User: The target is a Mov34/MPN/PAD-1 family protein from Clostridium, and the binder is a 94-residue minibinder.

Target sequence: MKDVVYVDLKYRIDDINFIINKDVIIKLNEYKQKYYSDPESGGLLLGRTDIHGNTKIIDITVPLEGDIQSRFRFLRKSNKHKDILAEAKKRCLYFKGNWHTHPINIPNPSWVDIMSWRKTLKNCKPGESRYAFFIIIGIAEIRVWSGDINTKEIKEAKLI

Starting binder sequence, the first reference: SPEQADKLIRIVFKAVNAIFQSEDDEEREELAKKAIASLQSPKFKKTKKIKKLIKKAAKRLLKLAKALADGNEELIDDLIVGSAEFDIEIEAAS

The predicted pose of the binder on its target:
């Protein structure tokens, strides 16, 4: 990993951009399941959406005491993620979705992931945001999906 | 052994995802029963604690199939948590 340069990652969804700040990329890569024994990790995405609908992820939550982590599953059980979100709002950082890792080079969501994302969209309040975003960190790639809070449609965003 | 724990965890994980993916109530029940048969295979060395954990996992798989058929969202959530706790418990018992 000599001479690795981290940059913001940009994804396109319809007419808007979704951007992951390089500092967040560095942090997410620390949780990558490089080895068989590494647990799945996850957390919340924190960021801002501009007047054009473009979203930038500026911070994340990470596994906390009380979360369930195994080699194949991450469940965000700790209620302290909500406390971190509440504190982040004082810094004008808002809930934008969630992330988790898979022990696979090019990650795909499981059916349990899809149902969990649909539940997240159902619990989002109309009018606060158009989209929530879902990141899966694989060994080789980071893939992003958007969910429309109104229609509940989930679409993969394209890396640009 | 860590290898046995991994195999048991994979059986439950794959079964949960297959049951969720299915749209047919009878198929969901069949998938649960198939996974239960795999968990009960004599190839696994079972202490008293491992037998208890497998029995709990088997019961949860059948309940999950029925909860999906009934649309009982709160129960489904509880069963997903329980199925994930199995991963931790079986590793600790192995």

Model: All structures here are computed models, and every effect on binding is an estimate drawn from them that no experiment has tested.

User: Start with the double mutant P2L+E91F. What happens?

Model: It scores far below the reference, which stays unchanged. E91, on the binder's helix 4, forms a salt bridge with the target's R71, while P2, at the start of helix 1, only grazes that same arginine. Phenylalanine has no charge to offer R71, which may explain the drop, but the two mutations came together and the mutant's pose is too uncertain to show new contacts.

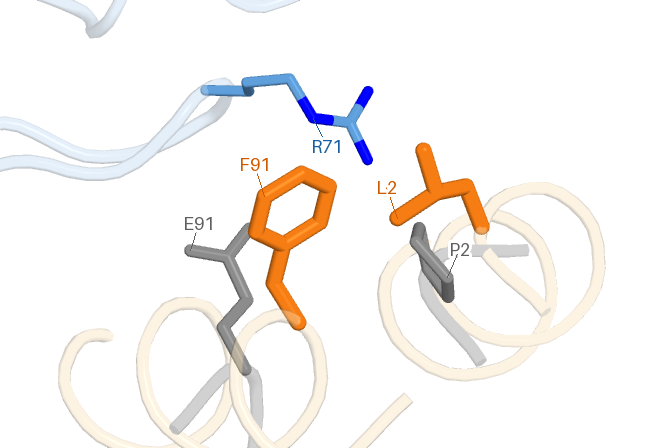
Close-up of P2L and E91F near the target's R71, with old side chains in gray, new ones in orange and the target in blue. In every panel, a dashed line is a polar contact in that particular model; the text follows the consensus of the predictions, so the two can differ.

User: Then take E91F alone, leaving P2 in place.

Model: E91F by itself is predicted to be strongly damaging, so the reference stands. This mutant keeps P2 and still does badly, which shows that losing E91 is harmful without any help from P2L. The likely reason is the lost negative charge opposite R71. Again, the model doesn't place the mutant reliably.

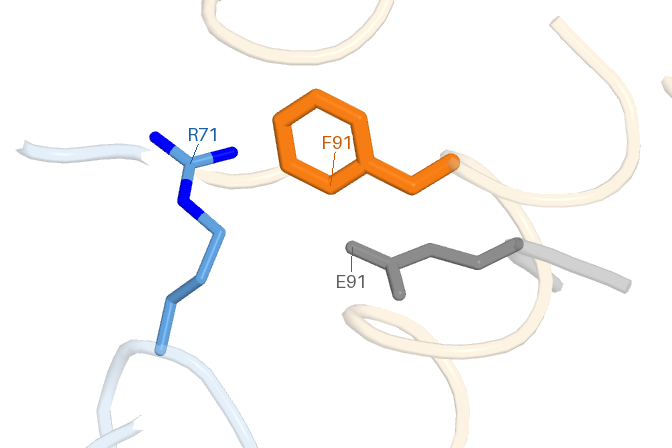
Close-up of E91F alone, beside the target's R71.

User: What about V16P+E73R, one mutation on helix 1 and one on helix 4?

Model: The calculation strongly disfavors this pair, and neither mutation is kept. V16 lightly touches the target's R73 and V112; E73 forms a salt bridge with the target's K122. Proline tends to disrupt a helix, and arginine would put a positive charge near a lysine, so either could be to blame. The pair can't separate them, and no trustworthy pose helps.

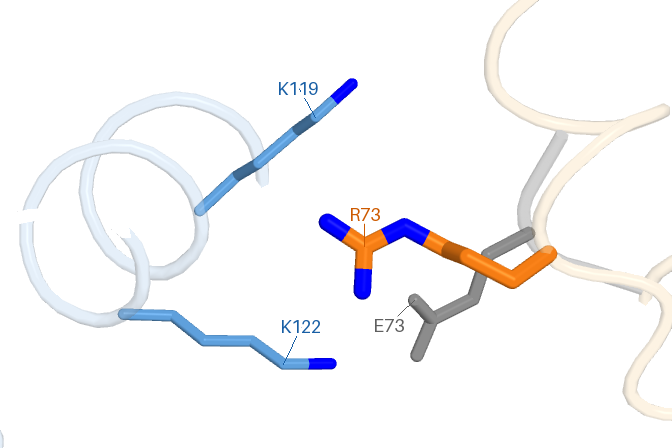
Close-up of E73R laid onto the earlier design's pose, near the target's K119 and K122.

User: E85V swaps an acid for a small greasy residue on helix 4. How does it fare?

Model: E85V is predicted to diminish binding, by a plain rather than a large margin, so E85 stays. In the reference, E85 packs against the target's I68 and pairs its charge with K77. Valine could still suit the isoleucine but can't form the salt bridge, a plausible cause of the loss. The mutant's own contacts are unresolved.

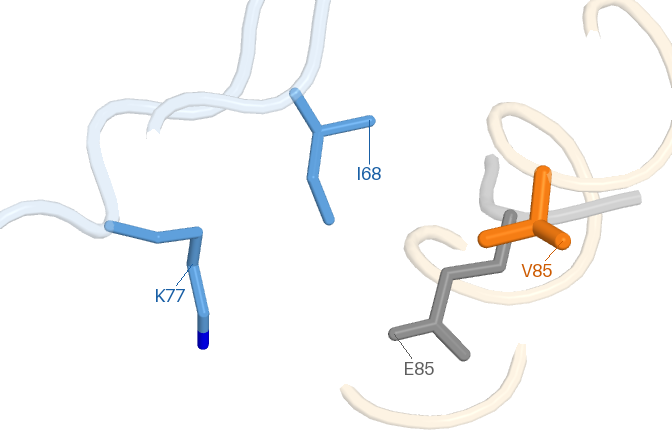
Close-up of E85V, with the target's I68 and K77.

User: And D6Q, on helix 1? Glutamine is still polar.

Model: It scores far below the reference, and D6 is retained. D6 does two jobs: it hydrogen-bonds to the target's Y36 and forms a salt bridge with R71. Glutamine can hydrogen-bond, but it is neutral, so the missing charge is the likeliest problem. No dependable pose is available to confirm that.

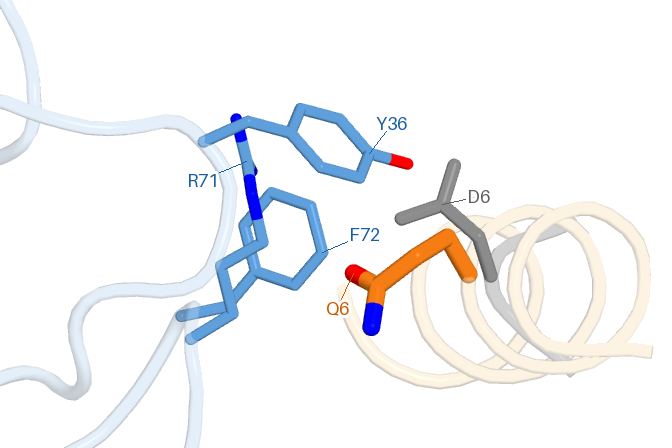
Close-up of D6Q, with the target's Y36, R71 and F72.

User: Back to position 91: would a small residue, E91A, be easier to accommodate than phenylalanine?

Model: No; E91A is also computed to be highly unfavorable, and the reference doesn't change. Alanine removes the salt bridge to the target's R71 without adding bulk. Since a large and a small neutral residue both fail here, the common factor is the lost charge, although the alanine mutant has no clear pose either.

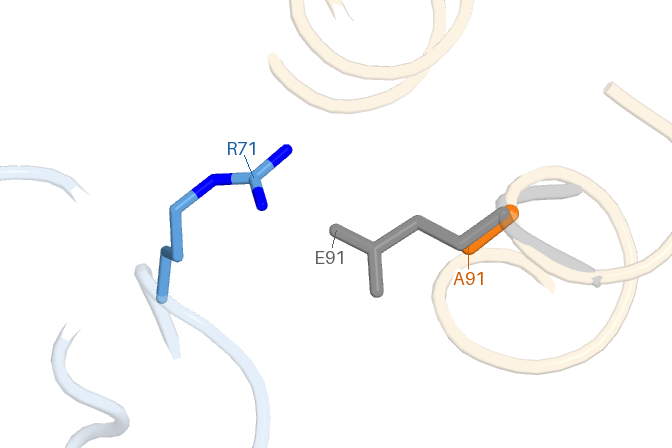
Close-up of E91A laid onto the earlier design's pose, near the target's R71.

User: S83 is a small polar residue on helix 4. What does S83W do?

Model: S83W is disfavored by the calculation, with a plain drop, and is not adopted. S83 hydrogen-bonds to the target's R73 twice over, through its backbone and through its side chain. Tryptophan is far bulkier and lacks the hydroxyl, so it may crowd the site as well as lose the side-chain bond. Its modeled position is too unsure to say which matters.

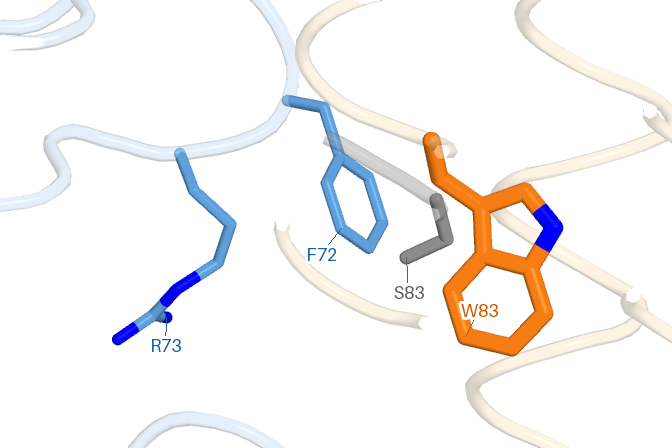
Close-up of S83W, with the target's F72 and R73.

User: Now D6W+I80D, which puts an aromatic at position 6 and an acid at position 80.

Model: That mutant is predicted to be severely damaging, and both original residues remain. D6W gives up the charge facing the target's R71 and the hydrogen bond to Y36. I80, on helix 4, makes only slight contact with R73 and L75 at this stage, and aspartate there places a charge near a greasy leucine. Either change could contribute, and the pose is unreliable.

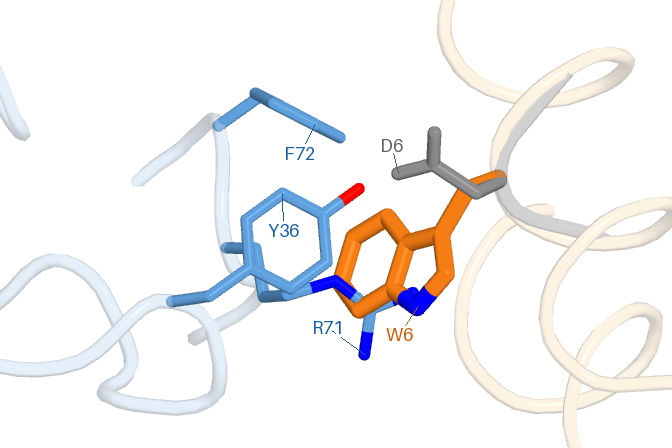
Close-up of D6W laid onto the earlier design's pose, with the target's Y36, R71 and F72.

User: Does S83I, less bulky than tryptophan, work at position 83?

Model: It scores far below the reference, so serine stays. Like tryptophan, isoleucine can't make the side-chain hydrogen bond to the target's R73. Both replacements are also larger than serine, so lost polarity and added size remain tangled together, and the model settles on no clear arrangement.

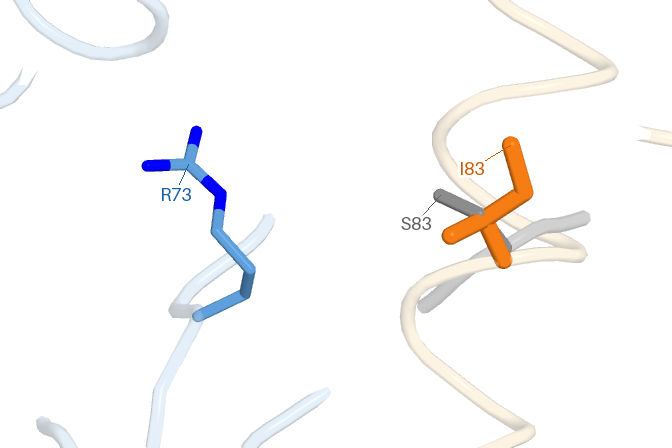
Close-up of S83I, beside the target's R73.

User: Next is N17D+Q21K, two neighboring positions on helix 1.

Model: This mutant is predicted to boost binding, and both mutations enter the reference. N17 hydrogen-bonds to the target's S110 and to the backbone of V112; D17 instead packs against S110 and W111 and hydrogen-bonds to W111's backbone. K21 rests on W111, as Q21 did. Elsewhere, I80 gains contacts with L75 and V112, while S83 loses its hydrogen bonds to R73 and E85 its contact with I68. With gains and losses mixed, the contacts don't explain the improvement, and neither mutation can claim it alone.

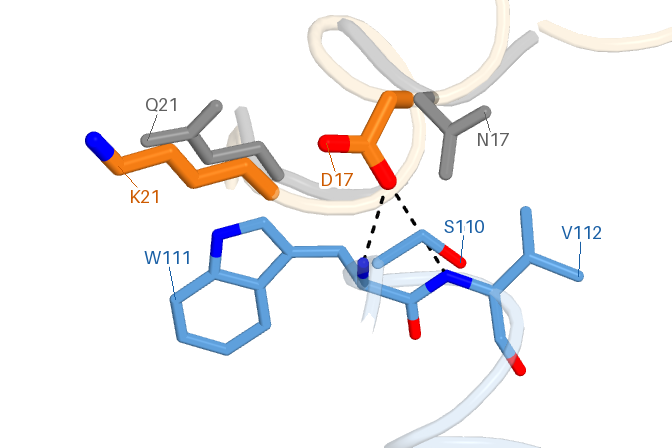
Close-up of N17D and Q21K, with the target's S110, W111 and V112.

User: With those two in place, try F20I, also on helix 1.

Model: F20I is favored by the calculation and joins the reference. Both side chains touch the same three target residues, W111, V112 and M115. What differs is the surroundings: the binder's I76 and I80 now reach M115 as well. A smaller side chain may leave more room for these neighbors, giving a broader greasy contact.

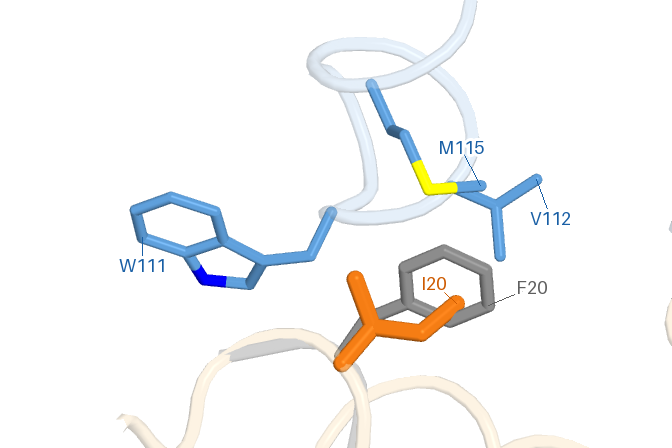
Close-up of F20I, with the target's W111, V112 and M115.

User: What does I9D+D17M do to this new reference?

Model: It is computed to be very unfavorable, and neither mutation is carried forward. I9 packs against the target's F72, where aspartate would set a charge against an aromatic ring. D17 contacts S110 and W111 and hydrogen-bonds to the backbone of W111 and V112; methionine's side chain can't replace those bonds in kind. Both losses are plausible causes, but they are not separated, and the mutant lacks a firm pose.

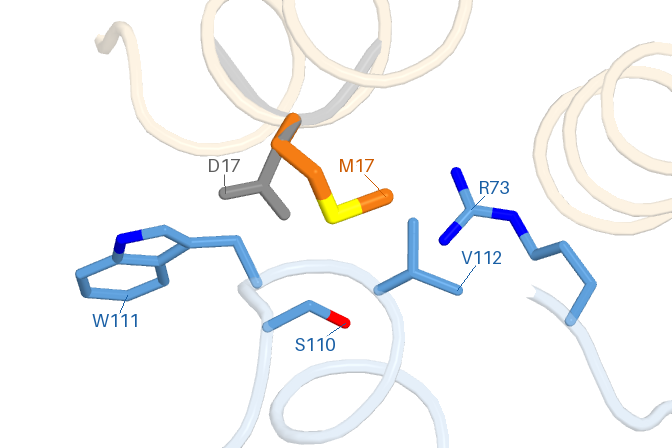
Close-up of D17M laid onto the earlier design's pose, with the target's R73, S110, W111 and V112.

User: Position 6 once more, this time with D6F alone.

Model: D6F is predicted to diminish binding, though not drastically, so D6 remains. Here the contacts are clear: F6 packs against the target's Y36, R71 and F72, but the hydrogen bond to Y36 and the salt bridge with R71 are gone. The added greasy contact apparently doesn't make up for the lost polar ones.

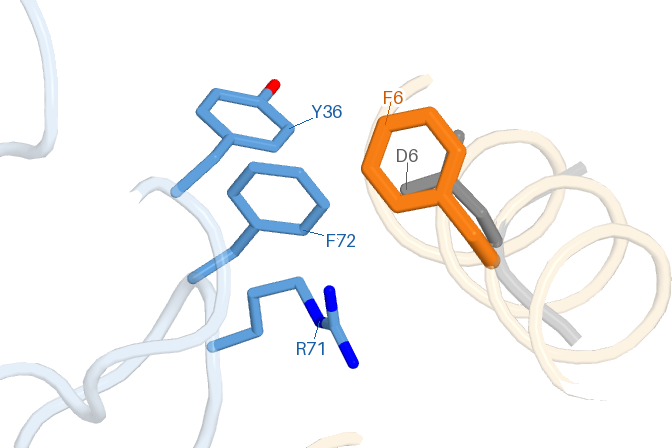
Close-up of D6F, with the target's Y36, R71 and F72.

User: How about K21M, which keeps a long side chain but drops the charge?

Model: K21M scores below the reference, by a plain margin, and K21 is kept. Both residues pack against the target's W111, so the listed contacts don't account for the difference. Lysine's positive charge, which can interact favorably with an aromatic ring, is one possible reason.

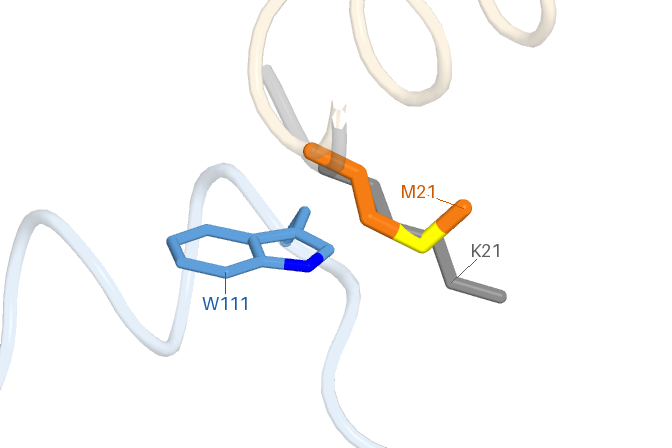
Close-up of K21M, beside the target's W111.

User: F13 sits on helix 1 as well. What comes of F13I?

Model: F13I is predicted to be advantageous and becomes part of the reference. Phenylalanine and isoleucine both pack against the target's F72 and R73. Around them, D6 gains contact with F72 and S83 regains its backbone and side-chain hydrogen bonds to R73, while I80 loses V112. The smaller side chain may let its surroundings settle better, though that is only an inference.

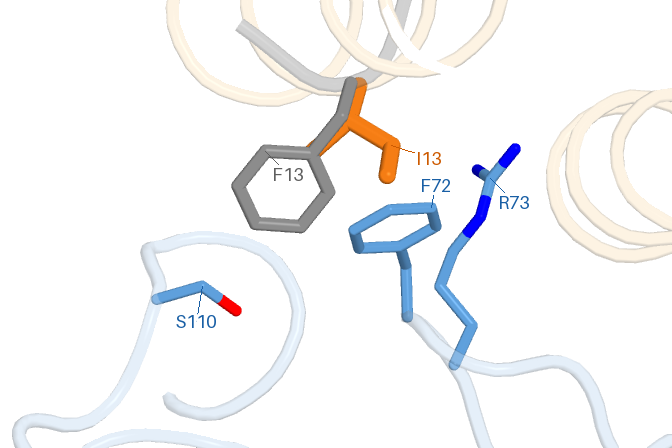
Close-up of F13I, with the target's F72, R73 and S110.

User: And R10M, on the same helix?

Model: R10M is predicted to be tolerated, scoring about level with the reference, so R10 stays for want of a gain. Either side chain packs against the target's F72. The mutant also shows a salt bridge between E85 and the target's K77, yet without a visible benefit. Arginine's charge seems to matter little here.

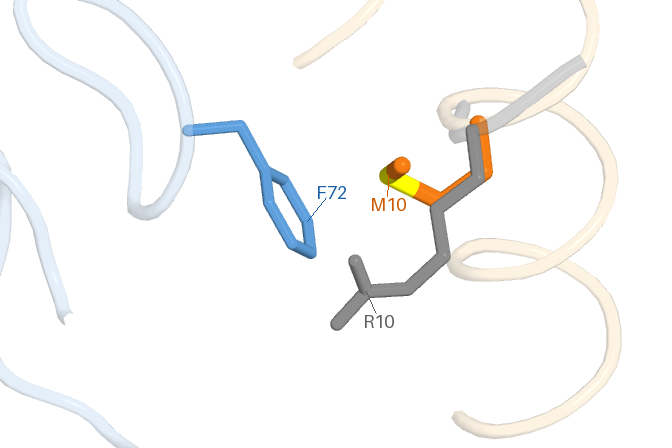
Close-up of R10M, beside the target's F72.

User: Which design comes out best overall?

Model: The best is the starting binder with F13I+N17D+F20I+Q21K, predicted to bind far better than the start.

Final binder sequence: SPEQADKLIRIVIKAVDAIIKSEDDEEREELAKKAIASLQSPKFKKTKKIKKLIKKAAKRLLKLAKALADGNEELIDDLIVGSAEFDIEIEAAS

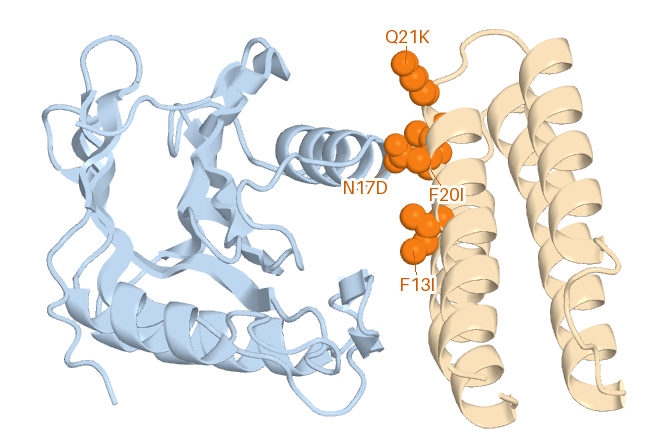
The whole final complex, with the target in pale blue, the binder in pale orange and the side chains that differ from the start as orange spheres.

User: So what does this target want from a binder?

Model: The predictions favor two helices that combine a greasy core with well-placed acids. On helix 1, the target's F72, W111, V112 and M115 offer a largely greasy surface. Isoleucine is preferred to phenylalanine at 13 and 20, so filling this surface with the largest ring isn't the best policy. I9 also lies on F72; an acid there is suspect, though it was tried only alongside D17M.

The basic residues around that surface call for negative charge. E91 should stay acidic to face R71, since both neutral replacements do badly. D6 should too, pairing with R71 and bonding to Y36: glutamine and phenylalanine each fail alone, and tryptophan fails in a pair. E85 is preferred to valine near I68 and K77. E73 and D77 face K122 and K119; reversing the charge at 73 looks risky, but was tested only with V16P, and D77 was never varied.

At 83, keep serine near R73 and avoid large greasy residues, although its hydrogen bonds come and go between models. At 17, aspartate does well, with the caution that it arrived alongside Q21K and was replaced only together with I9. At 21, lysine is favored over methionine against W111. Position 10 is more forgiving: arginine and methionine score alike on F72.